The target is an OmpR/PhoB-type domain from *Micromonospora acroterricola*, a member of a family of DNA-binding winged-helix domains. The binder is a nanobody of 113 residues, which meets its target through three loops, CDR1, CDR2 and CDR3. Both chains are numbered sequentially from their first residue. Every structure and every effect on binding described here was computed by a model; none was measured in the laboratory.

Target sequence: MREFELLHLLMLHARRVVTRHQINRLLWSGEGDASNSLNVHIRRLRRRLGDNLRKPSIIVSVRGMGYRLDPP

Starting nanobody: QVQLQESGGGLVQPGGSLRLSCAASGTTYRLLLLGWYRQAPGKERELVASIFRGGDARYAESVEGRFTISRDNVKNTLYLQMNSLKPEDTAMYYCRDDLYGSWGQGTQVTVSS

Structure prediction before any mutation:
């Protein structure tokens, strides 16, 4: 389950930015769909965590860089 | 550190119901994925159900339709409603913080005539 693995990676680096490149390299190594699907997986993970999809506070987008998990 | 304490186990007749609870304390804001597991004598511990903080749940095939996992994120309590219990559901039941691997001490469920 990619959402579980994504959550694990973000929690390992809690409160720090994990770049899109780092996410793609660690989770989708050898797969061709990672750049197009990351936004979908983040949205799904936010929903599963009960994060606010319009104003996320648990999985925060860091513009131009990637994502940061802020434990609620 | 999170501490997990199960309760609600007991002896019940086939076809009966039980509701297990797991109270979490400590670093509870990290409880993003929780699960119930069980272990019968001589068997490996197996996943029964898991639930994300947002309420999305998964079940083992053997319990789907009979068990319902739920959680109260305000009380930091995980629940397992077990209906239509069968003798093969007899096991020690554990709650777990699936992301970090913390376990409770377990609560015994015994289904016998």
């Amino acid at each position: 389950m990619r959402e579980f693995e994504l959550l694990h990676l973000l929690m390992l680096h809690a409160r720090r930015v994990v770049t899109r490149h780092q996410i793609n390299r660690l989770l989708w190594s050898g797969e061709g769909d990672a750049s197009n699907s990351l936004n979908v997986h983040i949205r799904r993970l936010r929903r599963r965590l009960g994060d606010n999809l319009r104003k996320p506070s648990i999985i925060v987008s860091v513009r131009g860089m990637g994502y940061r998990l802020d434990p609620p | 550190q999170v501490q997990l304490q199960e309760s609600g186990g007991g002896l019940v007749q086939p076809g009966g119901s039980l509701r297990l609870s797991c109270a979490a304390s400590g670093t509870t804001y990290r409880l993003l994925l929780l699960g119930w597991y069980r272990q019968a004598p001589g068997k490996e511990r197996e996943l029964v159900a898991s639930i994300f903080r947002g309420g999305d749940a998964r079940y083992a095939e053997s319990v789907e339709g009979r068990f319902t996992i739920s959680r109260d994120n305000v009380k930091n309590t995980l629940y397992l409603q077990m209906n239509s219990l069968k003798p093969e559901d007899t096991a020690m039941y554990y709650c777990r913080d699936d992301l970090y691997g913390s376990w409770g001490q377990g609560t015994q469920v015994t289904v016998s005539s």

In the starting design, all three loops contributed to a largely greasy interface. From CDR1, Tyr29 packed on target Pro71, Arg30 on target Met11, Leu32 on target Leu7, Met11 and Pro72, and Leu33 on target Phe4. In CDR2, Phe52 lay against target Met1 and Arg48, and Arg58 against Met1. Arg53 packed on target Leu49 and hydrogen-bonded to its backbone, Gly54 paired backbone to backbone with target Arg48, and Asp56 formed a salt bridge with that same arginine. From CDR3, Leu99 packed on target Leu7, His8 and Met11, and Tyr100 on Met11. Each mutant below carried one substitution and was compared with the reference, meaning the best design so far.

## Phe52→His

The first mutant replaced Phe52 in CDR2, whose ring packed on target Met1 and Arg48, with histidine. When Phe52→His was introduced into the reference, binding to the target was predicted to decline. The model found no dependable placement for the mutant, so its contacts could not be read. Histidine is aromatic but smaller and more polar than phenylalanine, which may suit these surroundings less well. The starting design remained the reference.

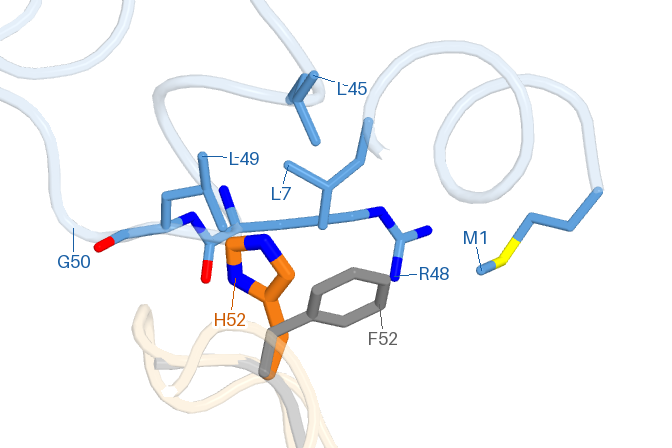
Phe52→His, with the old side chain in gray, the new one in orange and target residues Met1, Leu7, Leu45, Arg48, Leu49 and Gly50 in blue; the mutant is laid onto the earlier design's pose. Only one of the repeated predictions is pictured each time, with dashes for its possible hydrogen bonds; only those that persist from model to model count as bonds in the text.

## Asp56→Gly

Asp56, also in CDR2, packed on target Arg48 and formed a salt bridge with it. The next mutant put glycine there, removing the side chain and its charge. Predicted affinity for the target after Asp56→Gly: improved. Gly56 made only marginal contact with target Phe4 and Arg48. Elsewhere, Phe52 gained packing on target Glu3, while Arg58 lost its contact with Met1. The added Phe52 contact may have helped, but the contacts do not fully explain a gain that came with the loss of a salt bridge. This mutant became the reference.

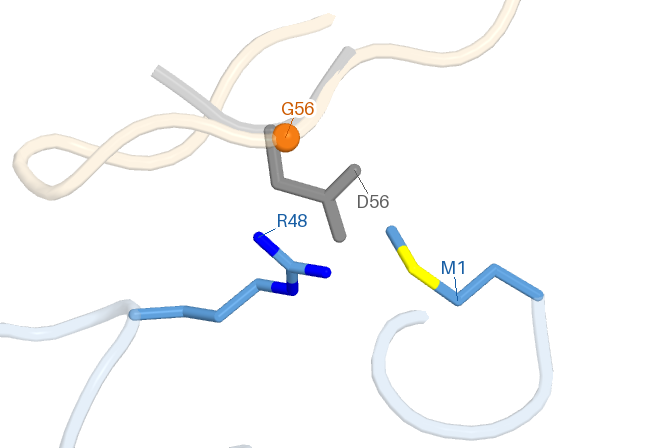
Asp56→Gly, with target residues Met1 and Arg48 drawn; the old binder is laid onto the new pose.

## Arg58→Gln

In the new reference, Arg58 of CDR2 packed on target Phe4. This mutant exchanged it for glutamine, which is shorter and uncharged but still polar. What Arg58→Gln produced, where the target was concerned, was weaker predicted binding. Gln58 still packed on target Phe4, and Leu32 even gained a contact with target Leu49, so the listed contacts do not account for the decline. The reference was unchanged.

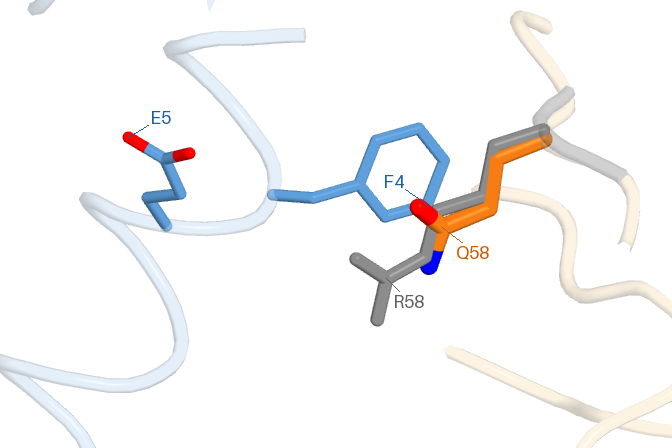
Arg58→Gln, with target residues Phe4 and Glu5 drawn.

## Asp98→Tyr

Asp98, in CDR3, had no steady contact with the target. The substitution brought in tyrosine, a large aromatic residue. Per the model, Asp98→Tyr probably impaired recognition of the target. This was so even though Tyr98 packed on target Phe4 and Met11, and neighbouring Leu99 gained packing on Pro71. The contacts leave the result unexplained; they show only that added contact need not bring a predicted gain. The reference stayed in place.

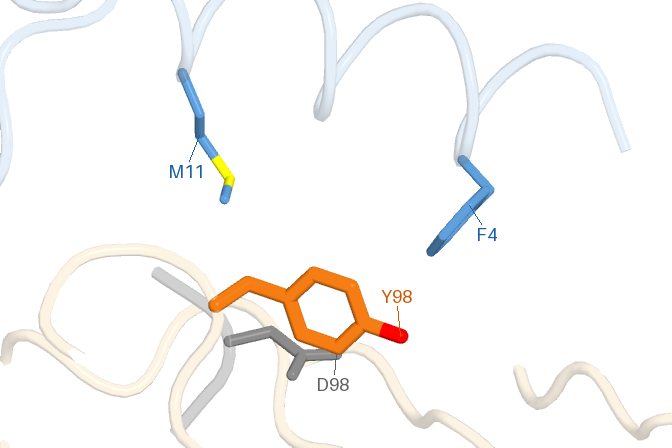
Asp98→Tyr, with target residues Phe4 and Met11 drawn.

## Arg58→Ile

Arg58 was then replaced by isoleucine, again starting from a side chain that packed on target Phe4. With Arg58→Ile in the binder, the complex was predicted to form much less readily. No reliable pose emerged, so there were no new contacts to interpret. Isoleucine has neither the charge nor the polar group of arginine, and that loss may matter here. The reference was kept.

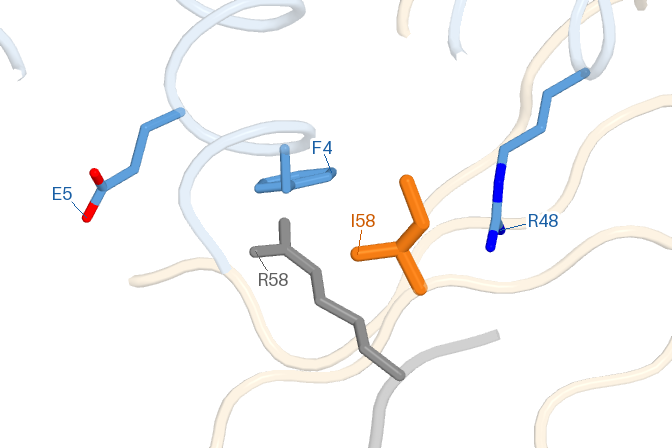
Arg58→Ile, with target residues Phe4, Glu5 and Arg48 drawn.

## Tyr100→Val

In the reference, Tyr100 of CDR3 packed on target Pro71. This mutant replaced it with valine, a small aliphatic residue. When Tyr100→Val was introduced into the reference, predicted binding to the target declined. Val100 had no steady contact with the target. The likely reason is that valine lacks the size and the aromatic ring with which tyrosine covered the proline. The reference did not change.

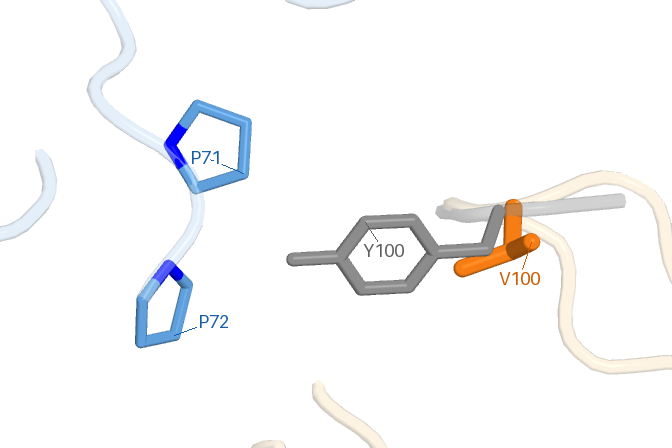
Tyr100→Val, with target residues Pro71 and Pro72 drawn.

## Arg58→Tyr

The next substitution at Arg58, the residue resting on target Phe4, was tyrosine. Predicted affinity for the target after Arg58→Tyr: greatly reduced. The model did not settle on a trustworthy placement, so the fate of the Phe4 contact is unknown. Tyrosine can offer a ring to a phenylalanine, but it lacks arginine's positive charge; aromaticity alone was apparently not enough. The reference carried on unaltered.

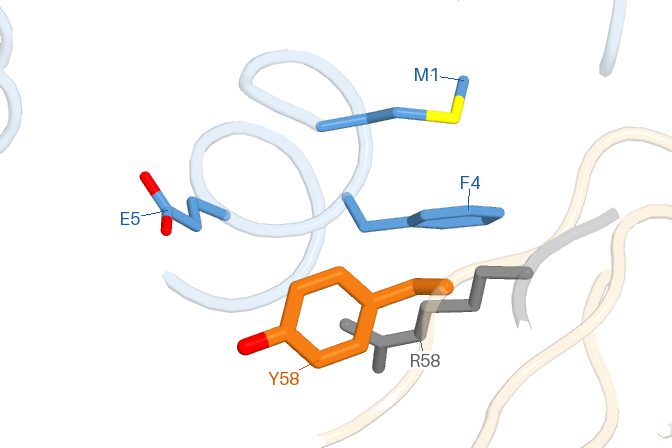
Arg58→Tyr, with target residues Met1, Phe4 and Glu5 drawn.

## Tyr100→Ile

Tyr100, packed on target Pro71, was next changed to isoleucine, which is somewhat larger than valine but still aliphatic. What Tyr100→Ile produced, where the target was concerned, was weaker predicted binding. Ile100 made no steady contact with the target, just as Val100 had not. Together the two mutants suggest that the aromatic ring matters here, beyond simple greasiness. The reference was retained.

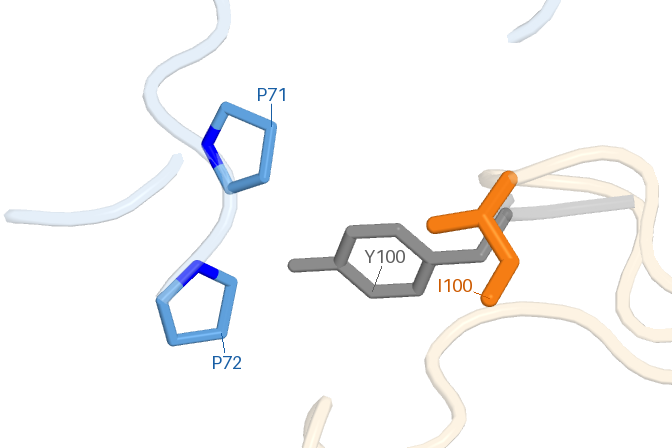
Tyr100→Ile, with target residues Pro71 and Pro72 drawn.

## Leu99→Gly

Leu99 of CDR3 packed on target Met11. Glycine in its place removed the whole side chain. Per the model, Leu99→Gly probably left recognition of the target about as it was. Gly99 only grazed Met11, and Phe52 lost its packing on target Leu49. Leu32, however, now packed on both Met11 and Leu49, which may have compensated for the loss. With no clear gain, the reference stayed the same.

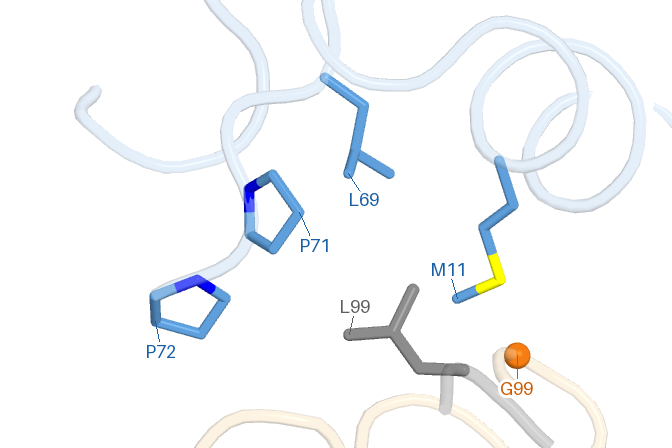
Leu99→Gly, with target residues Met11, Leu69, Pro71 and Pro72 drawn.

## Leu99→Met

The same leucine, packed on target Met11, was now replaced by methionine, a longer and more flexible hydrophobic residue. With Leu99→Met, the complex was predicted to form more readily. Met99 packed on target Leu7, Met11 and Leu69. Leu32 gained packing on Leu49, and the Tyr100 side chain gained a hydrogen bond to the backbone of Pro72. In exchange, Tyr29 lost its contact with Pro72 and Phe52 its contact with Leu7. Methionine's greater reach across a greasy surface is the likely benefit. This mutant became the reference.

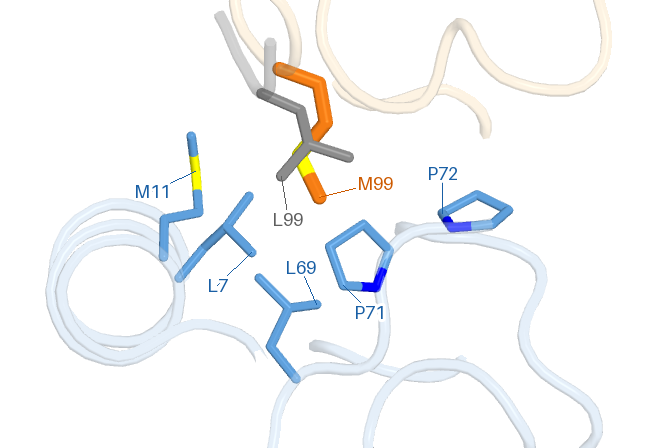
Leu99→Met, with target residues Leu7, Met11, Leu69, Pro71 and Pro72 drawn.

## Phe52→Ser

By this stage Phe52 packed on target Met1, Glu3, Phe4, Leu45, Arg48 and Leu49. Serine, small and polar, took its place. When Phe52→Ser was introduced into the reference, predicted binding to the target declined sharply. No confident placement was found. Serine has no ring with which to fill such mostly hydrophobic surroundings, which probably explains the result. The reference was left as it was.

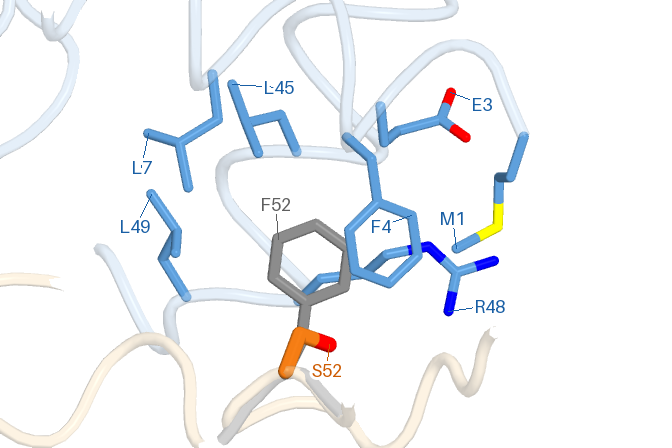
Phe52→Ser, with target residues Met1, Glu3, Phe4, Leu7, Leu45, Arg48 and Leu49 drawn; the mutant is laid onto the earlier design's pose.

## Gly54→Phe

Gly54 in CDR2 paired backbone to backbone with target Arg48 but had no side chain to offer. This mutant gave the position a phenylalanine. Predicted affinity for the target after Gly54→Phe: improved. The backbone pairing survived, and the new ring packed on target Arg48, Leu49 and Gly50. Phe52 also gained packing on Leu7, while Leu32 lost Leu49 and the backbone of Gly55 lost a hydrogen bond to Arg48. The likely reason is the extra surface covered without losing the pairing at residue 54. This mutant became the reference.

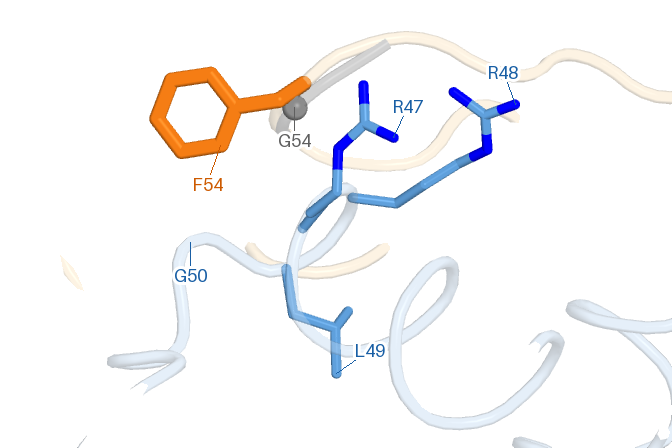
Gly54→Phe, with target residues Arg47, Arg48, Leu49 and Gly50 drawn.

## Arg58→Gln in the new reference

Glutamine was tried once more at Arg58, which still packed on target Phe4. What Arg58→Gln produced this time, where the target was concerned, was essentially unaltered predicted binding. Gln58 kept the Phe4 contact, and the backbone of Gly55 regained its hydrogen bond to target Arg48. That bond may have offset a small cost, although the contacts do not settle why glutamine fared better here than before. The reference was not replaced.

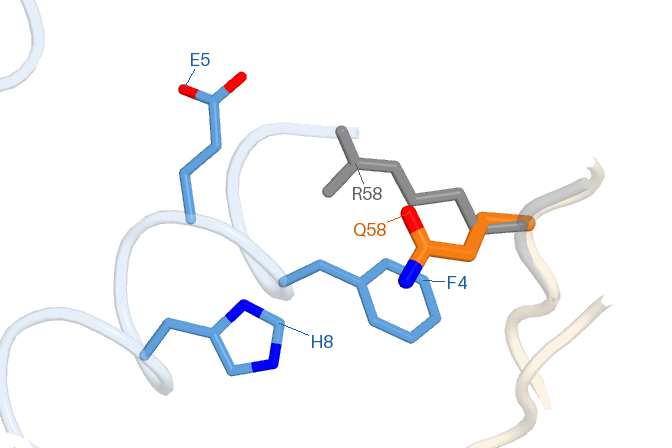
Arg58→Gln in the later reference, with target residues Phe4, Glu5 and His8 drawn.

## Gly56→Asp

This substitution restored the original aspartate at position 56, where glycine only brushed target Met1, Phe4 and Arg48. Per the model, Gly56→Asp probably impaired recognition of the target. Asp56 packed on Arg48 and re-formed the salt bridge, and Arg58 gained a hydrogen bond to target His8. But the aspartate also sat close to target Glu3, and repulsion between these like charges may have outweighed the gains. Glycine stayed in the reference.

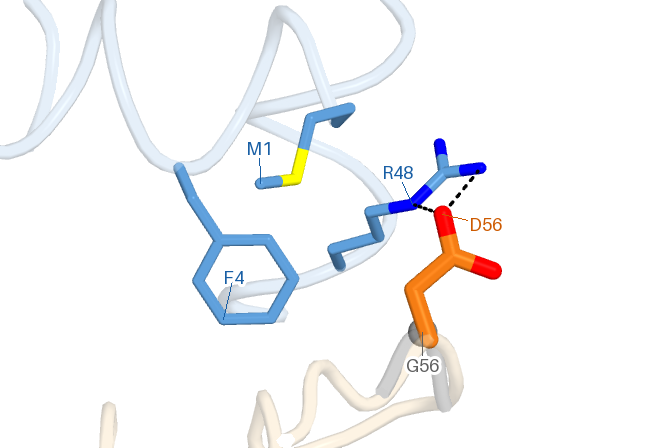
Gly56→Asp, with target residues Met1, Phe4 and Arg48 drawn.

## Arg30→Ile

Arg30 in CDR1 packed on target Pro72. Isoleucine replaced it, removing the positive charge. With Arg30→Ile, the complex was predicted to form less readily. Ile30 still packed on Pro72, Leu32 gained Leu49, and Arg53 both packed on Leu49 and hydrogen-bonded to its backbone. Against this, Met99 lost Leu7, and Tyr100 lost both its packing on Pro71 and its hydrogen bond to the backbone of Pro72. Those CDR3 losses fit the decline, though the contacts do not show how residue 30 caused them. The reference stood.

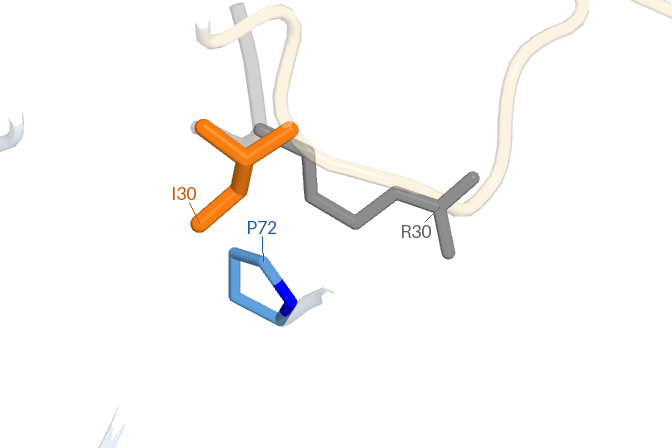
Arg30→Ile, with target residue Pro72 drawn.

## Arg58→Tyr in the new reference

Tyrosine was tested again in place of Arg58 and its packing on target Phe4. When Arg58→Tyr was introduced into the reference, predicted binding to the target declined. This time the pose was readable: Tyr58 kept the Phe4 contact, and Ser50 gained one with the same residue. The contacts therefore do not explain the loss, though the missing positive charge may contribute. The reference remained.

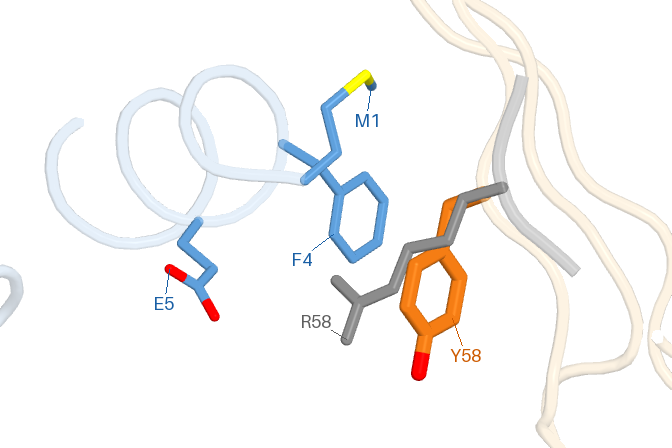
Arg58→Tyr in the later reference, with target residues Met1, Phe4 and Glu5 drawn.

## Phe52→Trp

Phe52 now touched target Met1, Glu3, Phe4, Leu7, Leu45, Arg48 and Leu49. Tryptophan kept the aromatic character but added bulk. Predicted affinity for the target after Phe52→Trp: greatly reduced. The model gave no dependable pose. A larger ring may simply not fit where so many target residues already surround the phenylalanine. The reference was unaffected.

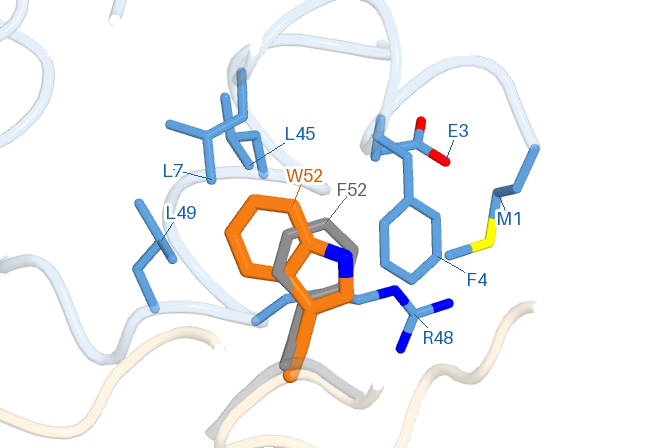
Phe52→Trp, with target residues Met1, Glu3, Phe4, Leu7, Leu45, Arg48 and Leu49 drawn; the mutant is laid onto the earlier design's pose.

## Phe52→Val

The last mutant put valine at Phe52, with the same seven target contacts at stake. What Phe52→Val produced, where the target was concerned, was much weaker predicted binding. Again no trustworthy placement emerged. Valine is hydrophobic but much smaller than phenylalanine and has no ring, so it probably leaves much of this contact unfilled. The reference was final.

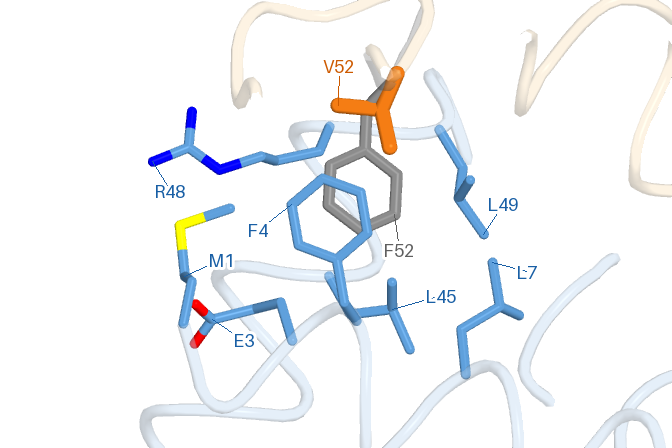
Phe52→Val, with target residues Met1, Glu3, Phe4, Leu7, Leu45, Arg48 and Leu49 drawn; the mutant is laid onto the earlier design's pose.

## The best design and what the target favors

The best design carried Asp56→Gly, Leu99→Met and Gly54→Phe, and its predicted binding was far stronger than that of the starting nanobody.

Final nanobody: QVQLQESGGGLVQPGGSLRLSCAASGTTYRLLLLGWYRQAPGKERELVASIFRFGGARYAESVEGRFTISRDNVKNTLYLQMNSLKPEDTAMYYCRDDMYGSWGQGTQVTVSS

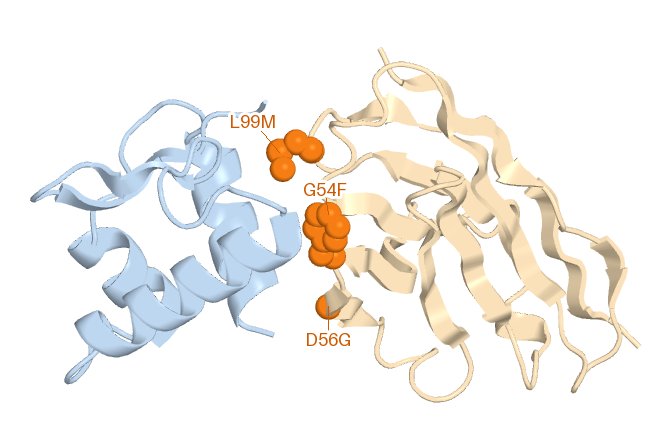
The whole final complex, with the target in pale blue, the binder in pale orange and the side chains that differ from the start shown as orange spheres.

The predictions favor a binder that meets this target with well-sized hydrophobic and aromatic side chains. Position 52 carries the most contacts and appears the least forgiving: it favors phenylalanine, while histidine, serine, valine and tryptophan were all predicted to be worse. Beside it, position 54 favors phenylalanine over glycine, since the ring covers target Arg48, Leu49 and Gly50 while the backbone pairing persists.

In CDR3, position 99 favors a long, flexible hydrophobic residue facing target Leu7 and Met11. Methionine was predicted to surpass leucine, although glycine roughly matched leucine, so the greasy contact alone is not the whole story. Position 100 favors tyrosine, which packs on target Pro71 and can hydrogen-bond to the backbone of Pro72; valine and isoleucine lost the steady contact.

Charge needs care. Aspartate at position 56 is best avoided: glycine was preferred in both comparisons, despite the salt bridge that aspartate makes with target Arg48, and nearby Glu3 is a plausible reason. Arginine is the safest choice at position 58, where isoleucine and tyrosine were predicted to be worse and glutamine was worse in one reference but equal in another. Arginine is also favored over isoleucine at position 30, for reasons the contacts leave open. Finally, filling position 98 with tyrosine is not advised, because its new contacts brought no predicted benefit. Leu32 and Leu33 also touch the target in the final design, but neither was varied, so their importance remains untested.